# Reading an antibody interface on an ASCH domain

The target is an ASCH domain-containing protein from the TACK group of archaea. Its site is built largely from strands and loops, with a short stretch of helix, and mixes hydrophobic with polar and basic side chains.

Target sequence: MPTFLAKKEVFIWLMQGKKTIDVRKGNPQRGGTIQFICGPHRLLLRVVETQSGRLSDVIRPDNFRQVIPSATSVDDAVAYLRRIYGVYDGVFTAYTVAP

The binder is an antibody Fv, starting as: VH: QVQLVQSGAEVKKPGASVKVSCKASGYTFTDYNISWVRQAPGQGLEWMGVIDSINTTSYAQKLQGRVTMTTDTSTSTAYMELRSLRSDDTAVYYCARLRNSAADVWGQGTTVTVSS VL: DIQMTQSPSSLSASVGDRVTITCRASEDIDNFLSWYQQKPGKAPKLLIYAASTLHTGVPSRFSGSGSGTDFTLTISSLQPEDFATYYCQQFLPPFTFGQGTKLEIK

The two are predicted to dock like this:
């Protein structure tokens, strides 16, 4: 089971069900459930599917709001993640999650 | 070969700070979290906190405010700094890689001695 | 915080014995539990994760069972190299350890 740390804003989006796609650096970690952690708080979400690729492959016009609920465009969502991940130009994995 | 190599032993006075390094090799550093664990002489293992490759942290409550964990992805190195040291902070400090909700690879340990 | 209580705190046994060590969680932790072996002066080594899954390279005489709050590590036929201290750890934050079980030669 992967354990993913989340900043407060992201954790709240996951709890609210507004964010259903979580994008992480690297190749997919195996497991049917992800534990998300924010400080002392935890949330278990079921993995529905995964997609790996460059950041531009995994964030699309049809899914960017599920990745970053506050985003108004693909570029906006990408910019949000670039503040977190910087200029890393390798593999990203998108995890589609559900309760 | 997956390996975590820690910095050497430290001797400190009460009130000082210590920063322990943990260099990873043999795997993609950004794929997994690093946990820090300490062990006082003759005592059990005590979890201190966990950090990811973008410096998101979760700390043990008793250490909150005194501990800072960071990573440097360009060198594949994790750091743990403990401030305002007390004699009961004397311990061996371990870093460990978390995979599959387990600490599957451990550093060799760093002895920190706090004495007046 | 979730408290992990190991039993027994220490145990004397002979080579060839079947040994059972237990961990009890103060809350339901599903199967998010691992077992470690530690020899004096060495870092811990992972034995079992997800309560019952044997880590790569660990001898098959080690097994884990349980879910929820009650967990067991079993060594089916004790070997000389198995004399060590054993810890459980749960993986719902904070990731607390049990207090340890010291296994000594009889």
């Amino acid at each position: 089971m992967p354990t993913f740390l989340a900043k407060k804003e992201v954790f709240i989006w996951l709890m609210q069900g507004k964010k259903t796609i979580d994008v992480r650096k690297g190749n997919p970690q195996r497991g049917g459930t992800i534990q998300f952690i924010c400080g002392p708080h935890r949330l278990l979400l079921r993995v529905v599917e995964t997609q790996s690729g460059r950041l531009s492959d995994v964030i699309r016009p049809d899914n960017f709001r599920q990745v970053i609920p506050s985003a108004t465009s693909v570029d906006d969502a990408v910019a949000y993640l670039r503040r977190i991940y910087g200029v890393y130009d390798g593999v990203f994995t998108a995890y589609t999650v559900a309760p | 070969q997956v390996q975590l190599v820690q910095s050497g032993a430290e001797v400190k006075k009460p009130g000082a700070s210590v920063k322990v390094s943990c260099k990873a090799s043999g795997y993609t550093f950004t794929d997994y979290n690093i946990s820090w664990v300490r062990q006082a002489p003759g005592q059990g293992l005590e979890w201190m906190g966990v950090i990811d490759s973008i410096n998101t942290t979760s700390y043990a409550q008793k250490l909150q405010g005194r501990v800072t964990m960071t990573t440097d992805t360009s060198t594949s190195t994790a750091y743990m700094e403990l401030r305002s040291l007390r004699s009961d902070d004397t311990a061996v400090y371990y870093c460990a890689r978390l995979r599959n909700s387990a600490a599957d690879v451990w550093g060799q340990g760093t002895t920190v001695t706090v004495s007046s | 915080d979730i408290q992990m209580t190991q039993s027994p705190s220490s145990l004397s046994a002979s080579v060839g014995d079947r040994v059972t060590i237990t961990c009890r969680a103060s809350e339901d932790i599903d199967n998010f539990l691992s077992w470690y072996q530690q020899k004096p002066g060495k870092a811990p080594k992972l034995l079992i994760y997800a309560a019952s899954t044997l880590h790569t390279g660990v001898p098959s005489r080690f097994s884990g069972s349980g879910s929820g709050t009650d967990f067991t590590l079993t060594i089916s036929s004790l070997q000389p190299e198995d004399f060590a201290t054993y810890y459980c750890q749960q993986f719902l934050p904070p990731f607390t350890f049990g207090q340890g079980t010291k296994l000594e030669i009889k």

Residues marked HC (heavy chain) or LC (light chain) are the binder's, unmarked ones are the target's, and numbering is sequential along each chain. All structures and outcomes here are computed, with no experiment behind them. Each design is built on the baseline, the best design so far.

## 1. LC Phe32→Lys

Problem: LC Phe32, in CDR-L1, rests against Met1 and Leu44. How should a lysine variant rank against the baseline in predicted binding?

Solution: Far below it. No reliable complex emerges, probably because a charged, flexible chain replaces a ring suited to hydrophobic neighbours.

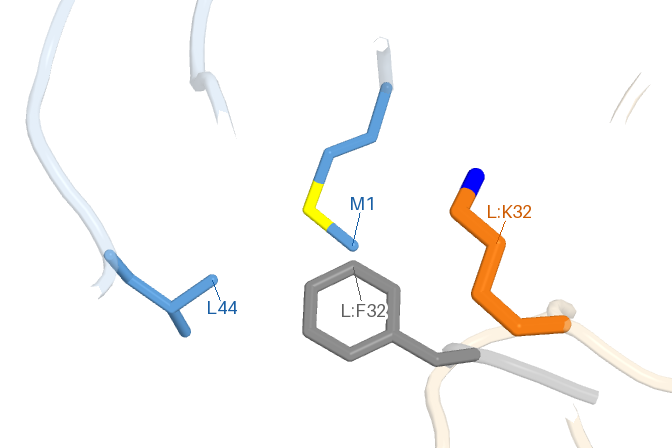
LC Phe32→Lys beside Met1 and Leu44, with the old side chain gray, the new one orange and target residues blue. Each close-up shows one of several predicted models, with close polar atoms joined by dashes; the text counts only contacts that most of the models share.

## 2. HC Ile51→Phe / LC Phe91→Val

Problem: HC Ile51, in CDR-H2, grazes Leu5, and the backbone of LC Phe91, in CDR-L3, hydrogen-bonds to Gln35. Is this variant a tighter or a looser binder?

Solution: Much looser, by prediction, with no dependable pose. Either size change might distort its loop, but the two cannot be separated.

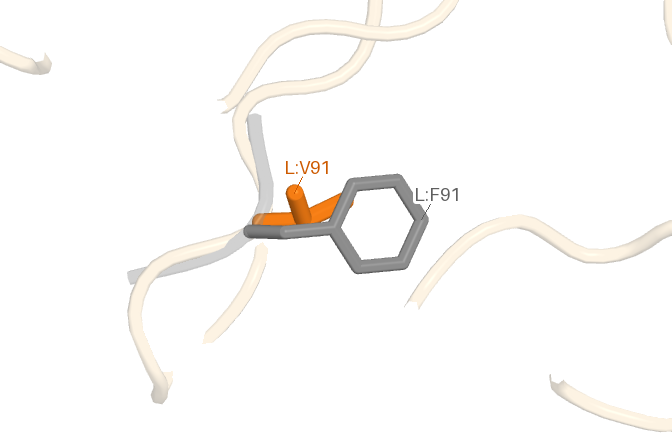
LC Phe91→Val laid onto the baseline pose, with no target residue near enough to draw.

## 3. HC Ile54→Phe

Problem: HC Ile54, in CDR-H2, lies against the helix residues Ile84 and Tyr85. Would a phenylalanine variant outcompete the baseline?

Solution: No, it is predicted to lose, and its placement is uncertain. The rigid ring may fit poorly against the helix despite being hydrophobic.

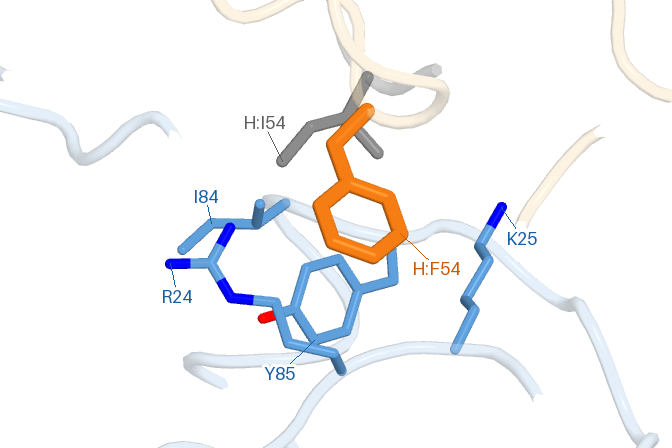
HC Ile54→Phe near Arg24, Lys25, Ile84 and Tyr85.

## 4. HC Thr56→Asn

Problem: HC Thr56, in CDR-H2, contacts Leu5 and Ala6. What would you expect asparagine to do to binding strength?

Solution: The prediction is that it strengthens binding, and this becomes the baseline. HC Asn56 keeps Leu5 but loses the close contact with Ala6, so the contacts do not explain the gain.

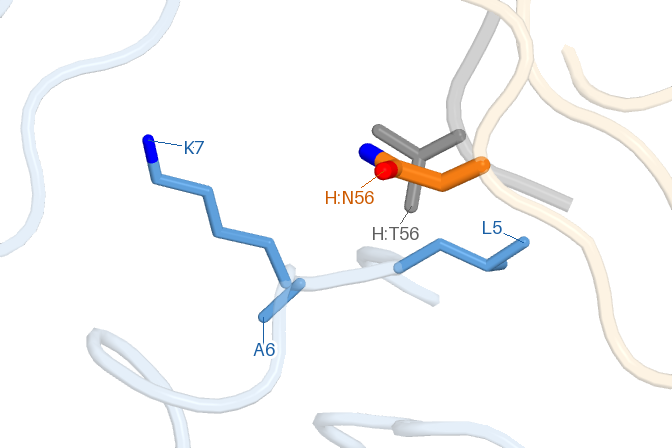
HC Thr56→Asn beside Leu5, Ala6 and Lys7.

## 5. HC Ile54→Asp

Problem: HC Ile54 now only brushes Ile84. Does aspartate make the binder less effective?

Solution: Yes, far less in the model, which finds no convincing pose. A charge beside the hydrophobic helix residues could be costly, but there are no contacts to confirm this.

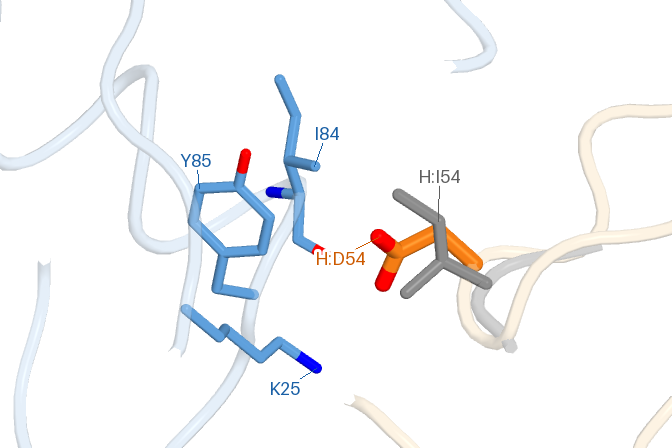
HC Ile54→Asp near Lys25, Ile84 and Tyr85.

## 6. HC Thr30→Pro / HC Asp52→Trp

Problem: HC Thr30, in CDR-H1, skims Lys25, while HC Asp52, in CDR-H2, sits against Leu5. Where should this variant rank in predicted binding?

Solution: Far below the baseline, without a trustworthy complex. Proline could strain its loop, or tryptophan could crowd Leu5.

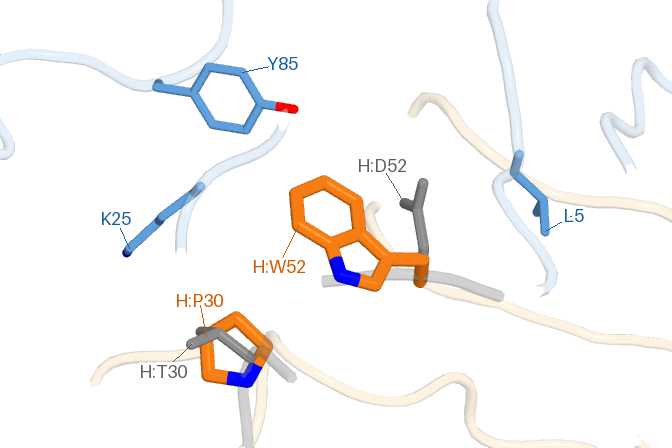
HC Thr30→Pro / HC Asp52→Trp laid onto the baseline pose, near Leu5, Lys25 and Tyr85.

## 7. HC Val50→Arg

Problem: HC Val50, in CDR-H2, nestles against Leu5. Does arginine give a tighter or a looser binder?

Solution: A much looser one is predicted, with no settled pose. This hydrophobic spot probably has neither room for arginine nor a partner for its charge.

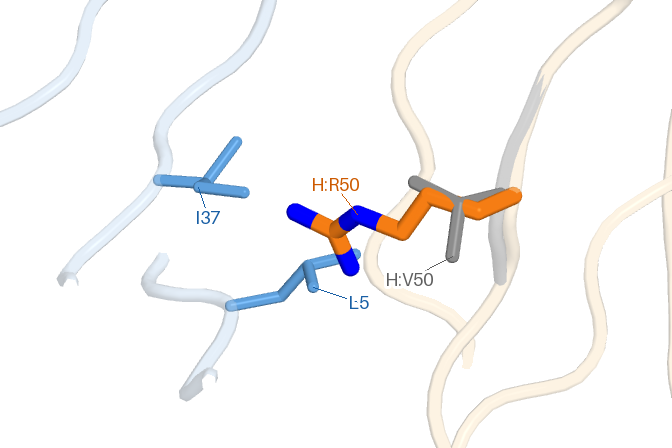
HC Val50→Arg laid onto the baseline pose, near Leu5 and Ile37.

## 8. HC Ile51→Arg / LC Leu92→Val

Problem: HC Ile51 lightly touches Leu5, and LC Leu92, in CDR-L3, leans on Arg42. Would this variant outcompete the baseline?

Solution: Plausibly not; they are evenly matched in prediction, so the baseline stays. Both new residues keep the old contacts. HC Asn56 gains contact with Ala6 and a hydrogen bond to the Lys7 backbone, and HC Ser101 bonds to Thr3, but LC Glu27 loses a salt bridge with Arg42. These shifts may cancel.

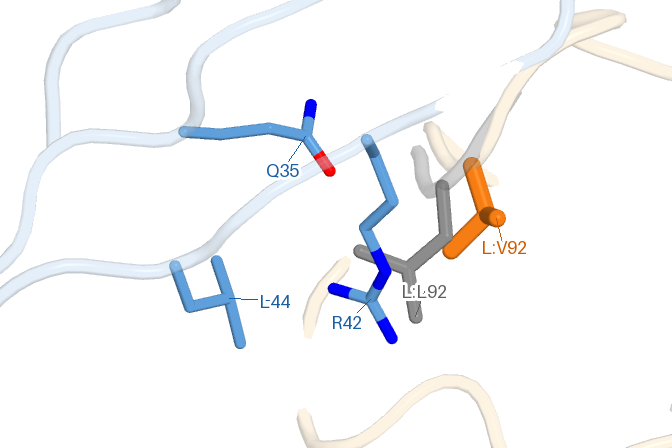
LC Leu92→Val near Gln35, Arg42 and Leu44.

## 9. HC Asn33→Thr

Problem: HC Asn33, in CDR-H1, hydrogen-bonds to the backbone of Thr3. What should threonine do to binding strength?

Solution: It is predicted to weaken binding greatly, leaving no credible pose. Threonine's shorter reach probably cannot reproduce the amide's bond to the strand.

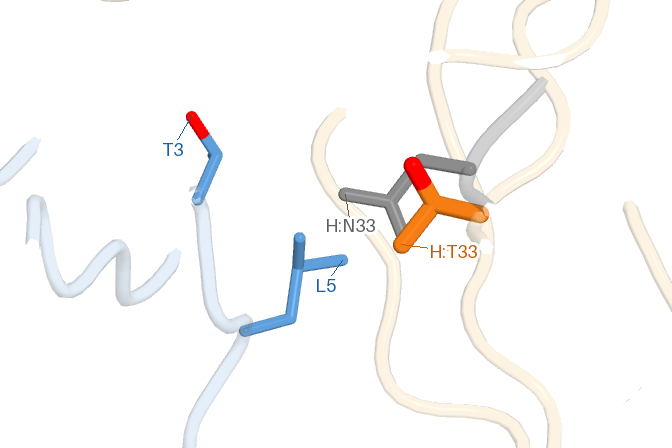
HC Asn33→Thr beside Thr3 and Leu5.

## 10. HC Ile54→Asp / LC Leu92→Asp

Problem: HC Ile54 brushes Ile84, and LC Leu92 lies along Arg42. Do aspartates at both positions make the binder less effective?

Solution: No, more effective by prediction, and both enter the baseline. HC Asp54 forms a salt bridge with Lys25 and contacts Ile84 and Tyr85. LC Asp92 stays against Arg42 and pairs with its charge, while LC Glu27 loses that bridge and LC Phe32 leaves Leu44. HC Thr30 meets Lys25, HC Ser53 hydrogen-bonds to it, and HC Asn56 bonds to Lys7.

Matching acids to basic residues plausibly helps. Yet HC Ile54→Asp alone fares badly in design 5, so its effect depends on context in a way the contacts leave unexplained.

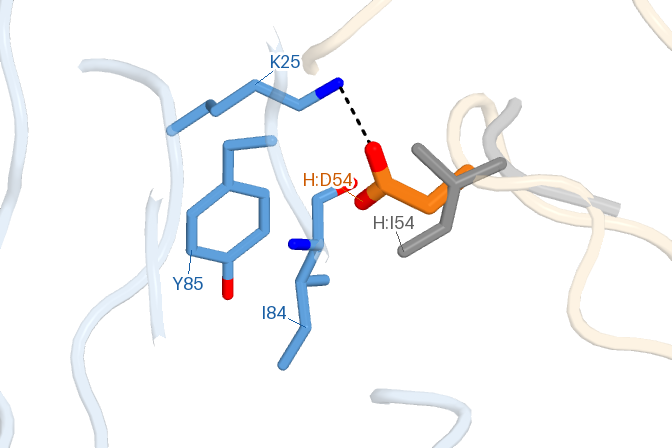
HC Ile54→Asp with Lys25, Ile84 and Tyr85.

## 11. LC Pro93→Phe

Problem: LC Pro93, in CDR-L3, touches Ile37 and Arg42. How should a phenylalanine variant rank in predicted binding?

Solution: Above the baseline, which it replaces. LC Phe93 keeps both contacts, reaches Pro40 and makes a backbone hydrogen bond to Gln35. The larger ring and a backbone freed from proline likely outweigh the packing lost between HC Thr30 and Lys25, HC Ser58 and Gly39, and LC Asp92 and Arg42.

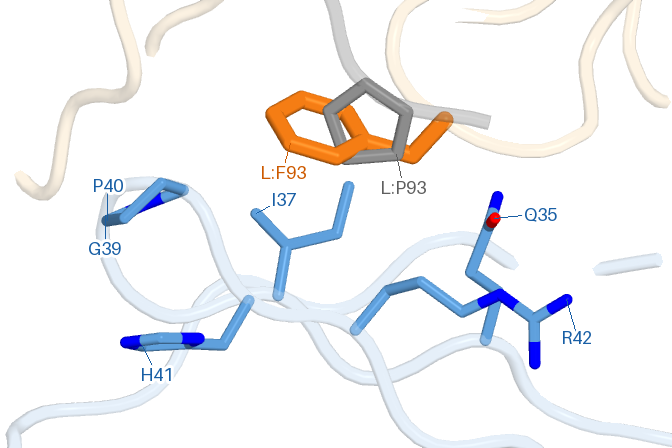
LC Pro93→Phe among Gln35, Ile37, Pro40 and Arg42.

## 12. HC Thr57→Leu / LC Phe95→Ser

Problem: HC Thr57, in CDR-H2, grazes Leu5 and Gly39, while LC Phe95, in CDR-L3, skims Thr3, Gln35 and Ile37. Is this variant tighter or looser?

Solution: Much looser in the model, with no reliable placement. Losing the ring may leave a cavity near Ile37, though the leucine could also be responsible.

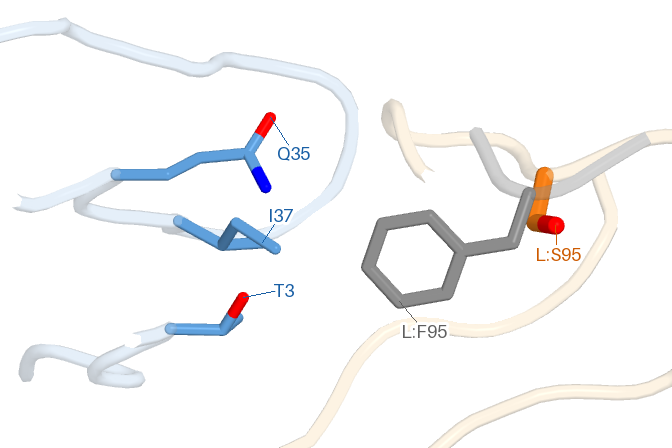
LC Phe95→Ser laid onto the baseline pose, near Thr3, Gln35 and Ile37.

## 13. HC Tyr32→Arg / HC Asp52→Ser

Problem: HC Tyr32, in CDR-H1, just reaches Gln29, and HC Asp52 lightly touches Leu5 and Arg24. Would this variant outcompete the baseline?

Solution: No, it is predicted to lose heavily, and its pose is unresolved. Both replacements make the binder more positive near a basic patch, a possible shared cause.

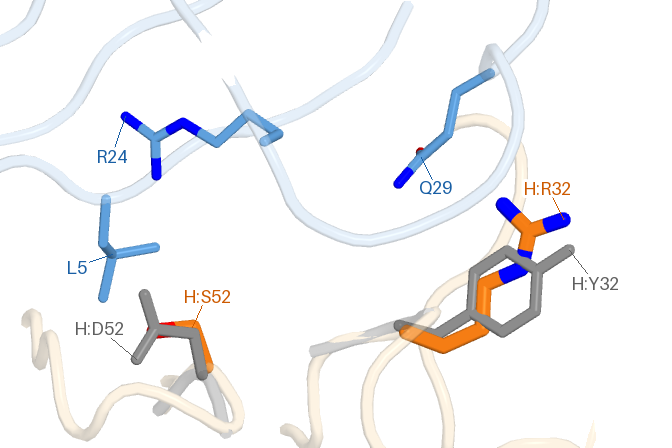
HC Tyr32→Arg / HC Asp52→Ser laid onto the baseline pose, near Leu5, Arg24 and Gln29.

## 14. HC Ser58→Arg / LC Phe91→Met

Problem: HC Ser58, in CDR-H2, hydrogen-bonds to the Gly39 backbone, and the LC Phe91 backbone bonds to Gln35. What would you expect these replacements to do to binding?

Solution: They weaken predicted binding sharply, and no convincing complex forms. Arginine may be too long for serine's place, or the ring may be needed to support CDR-L3. Neither is tested alone.

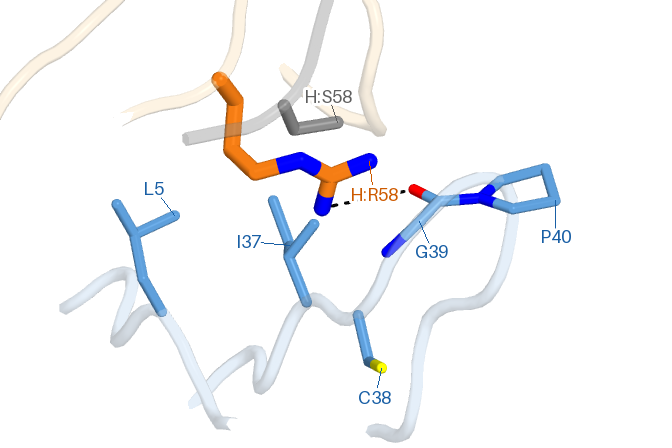
HC Ser58→Arg near Leu5, Ile37, Gly39 and Pro40.

## 15. LC Phe32→Tyr / LC Asp92→Leu

Problem: LC Phe32 contacts Met1, and LC Asp92 forms a salt bridge with Arg42. Does this pair of replacements make the binder less effective?

Solution: No, it is predicted to be more effective and becomes the baseline. LC Tyr32 stays on Met1, and the restored LC Leu92 covers Arg42 and Leu44. LC Glu27 regains its bridge to Arg42, to which the LC Phe93 backbone also bonds. The binder seems to gain packing while keeping a charge partner, although neither replacement can claim the credit alone.

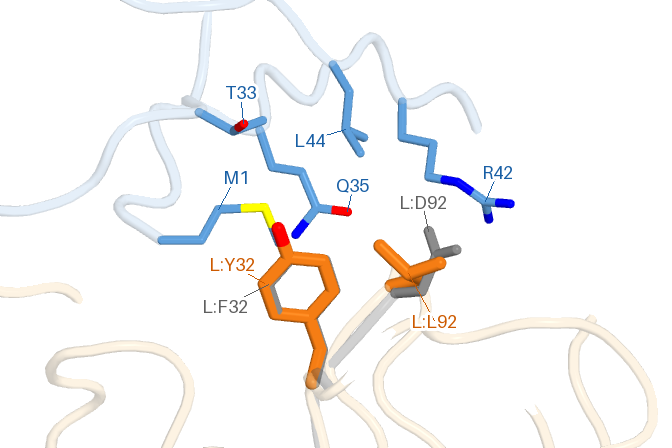
LC Phe32→Tyr / LC Asp92→Leu near Met1, Arg42 and Leu44.

## 16. HC Asn56→Thr

Problem: HC Asn56 lies against Leu5 and Lys7 and hydrogen-bonds to the latter. Where should a return to threonine rank in predicted binding?

Solution: About level with the baseline, which stays. Threonine keeps the Leu5 contact and the bond, with less packing against Lys7, while HC Asp54 gains contact with Ile84. The advantage of asparagine in design 4 apparently depends on its surroundings.

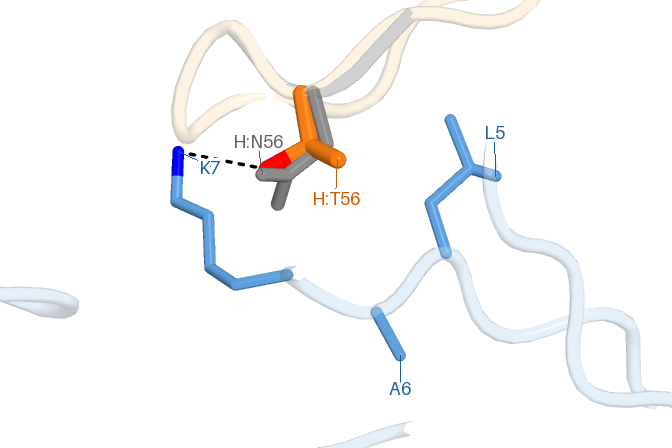
HC Asn56→Thr beside Leu5, Ala6 and Lys7.

## 17. LC Leu92→Ile

Problem: LC Leu92 rests on Arg42 and Leu44. Does isoleucine give a tighter or a looser binder?

Solution: Neither; predicted affinity roughly matches the baseline, which is kept. Isoleucine still touches Arg42, but the Leu44 contact and the LC Glu27 bridge disappear, suggesting that neither is essential here.

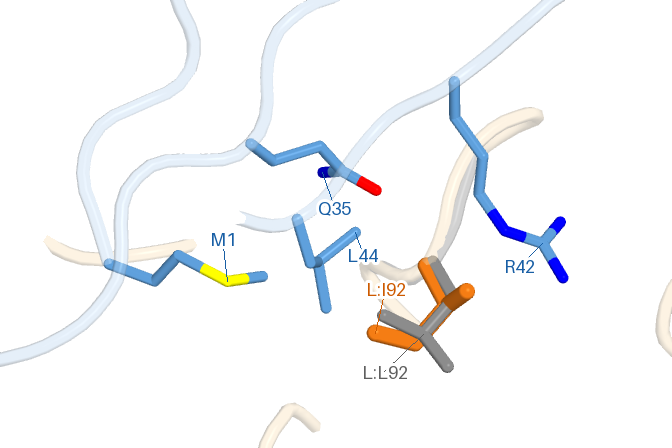
LC Leu92→Ile near Met1, Gln35, Arg42 and Leu44.

## What the predictions favor

Design 15 is the best overall, with a confidently modelled interface and far better predicted binding than the start. It carries HC Ile54→Asp / HC Thr56→Asn / LC Phe32→Tyr / LC Pro93→Phe.

Final sequence: VH: QVQLVQSGAEVKKPGASVKVSCKASGYTFTDYNISWVRQAPGQGLEWMGVIDSDNNTSYAQKLQGRVTMTTDTSTSTAYMELRSLRSDDTAVYYCARLRNSAADVWGQGTTVTVSS VL: DIQMTQSPSSLSASVGDRVTITCRASEDIDNYLSWYQQKPGKAPKLLIYAASTLHTGVPSRFSGSGSGTDFTLTISSLQPEDFATYYCQQFLFPFTFGQGTKLEIK

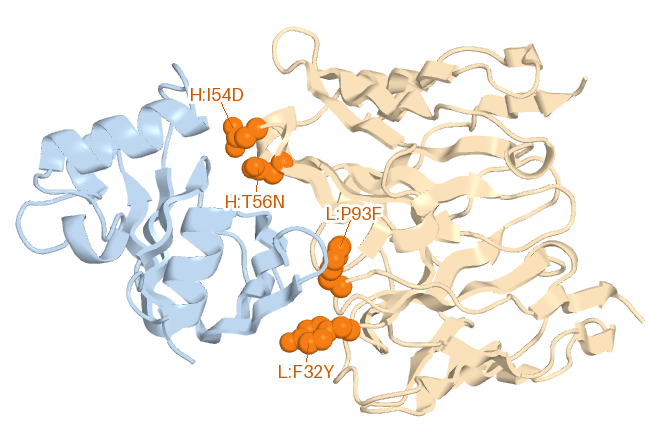
The final complex, with the target pale blue, the binder pale orange and side chains that differ from the start as orange spheres.

On the heavy chain, the predictions favor keeping HC Asn33 for the Thr3 backbone and compact, hydrophobic HC Val50 for Leu5. A small polar residue at HC 56 serves Lys7. HC Asp54 and HC Ser53 engage Lys25, though the aspartate succeeds only alongside light-chain changes. HC Asp31, HC Ser58 and HC Ser101 retain hydrogen bonds to Gln29, Gly39 and Met1.

On the light chain, they favor aromatic rings at LC 32, against Met1, and at LC 93, across Ile37, Pro40 and Arg42. LC 92 accepts leucine, isoleucine or, in tested combinations, valine or aspartate beside Arg42. LC Phe91 and LC Phe95 are safest kept, although the evidence comes only from paired replacements.

The predictions disfavor positive charge at the hydrophobic contacts of LC 32 and HC 50, a phenylalanine at HC 54, and shortening HC Asn33. Because the same replacement can fare differently in different backgrounds, each needs checking in the design that will carry it.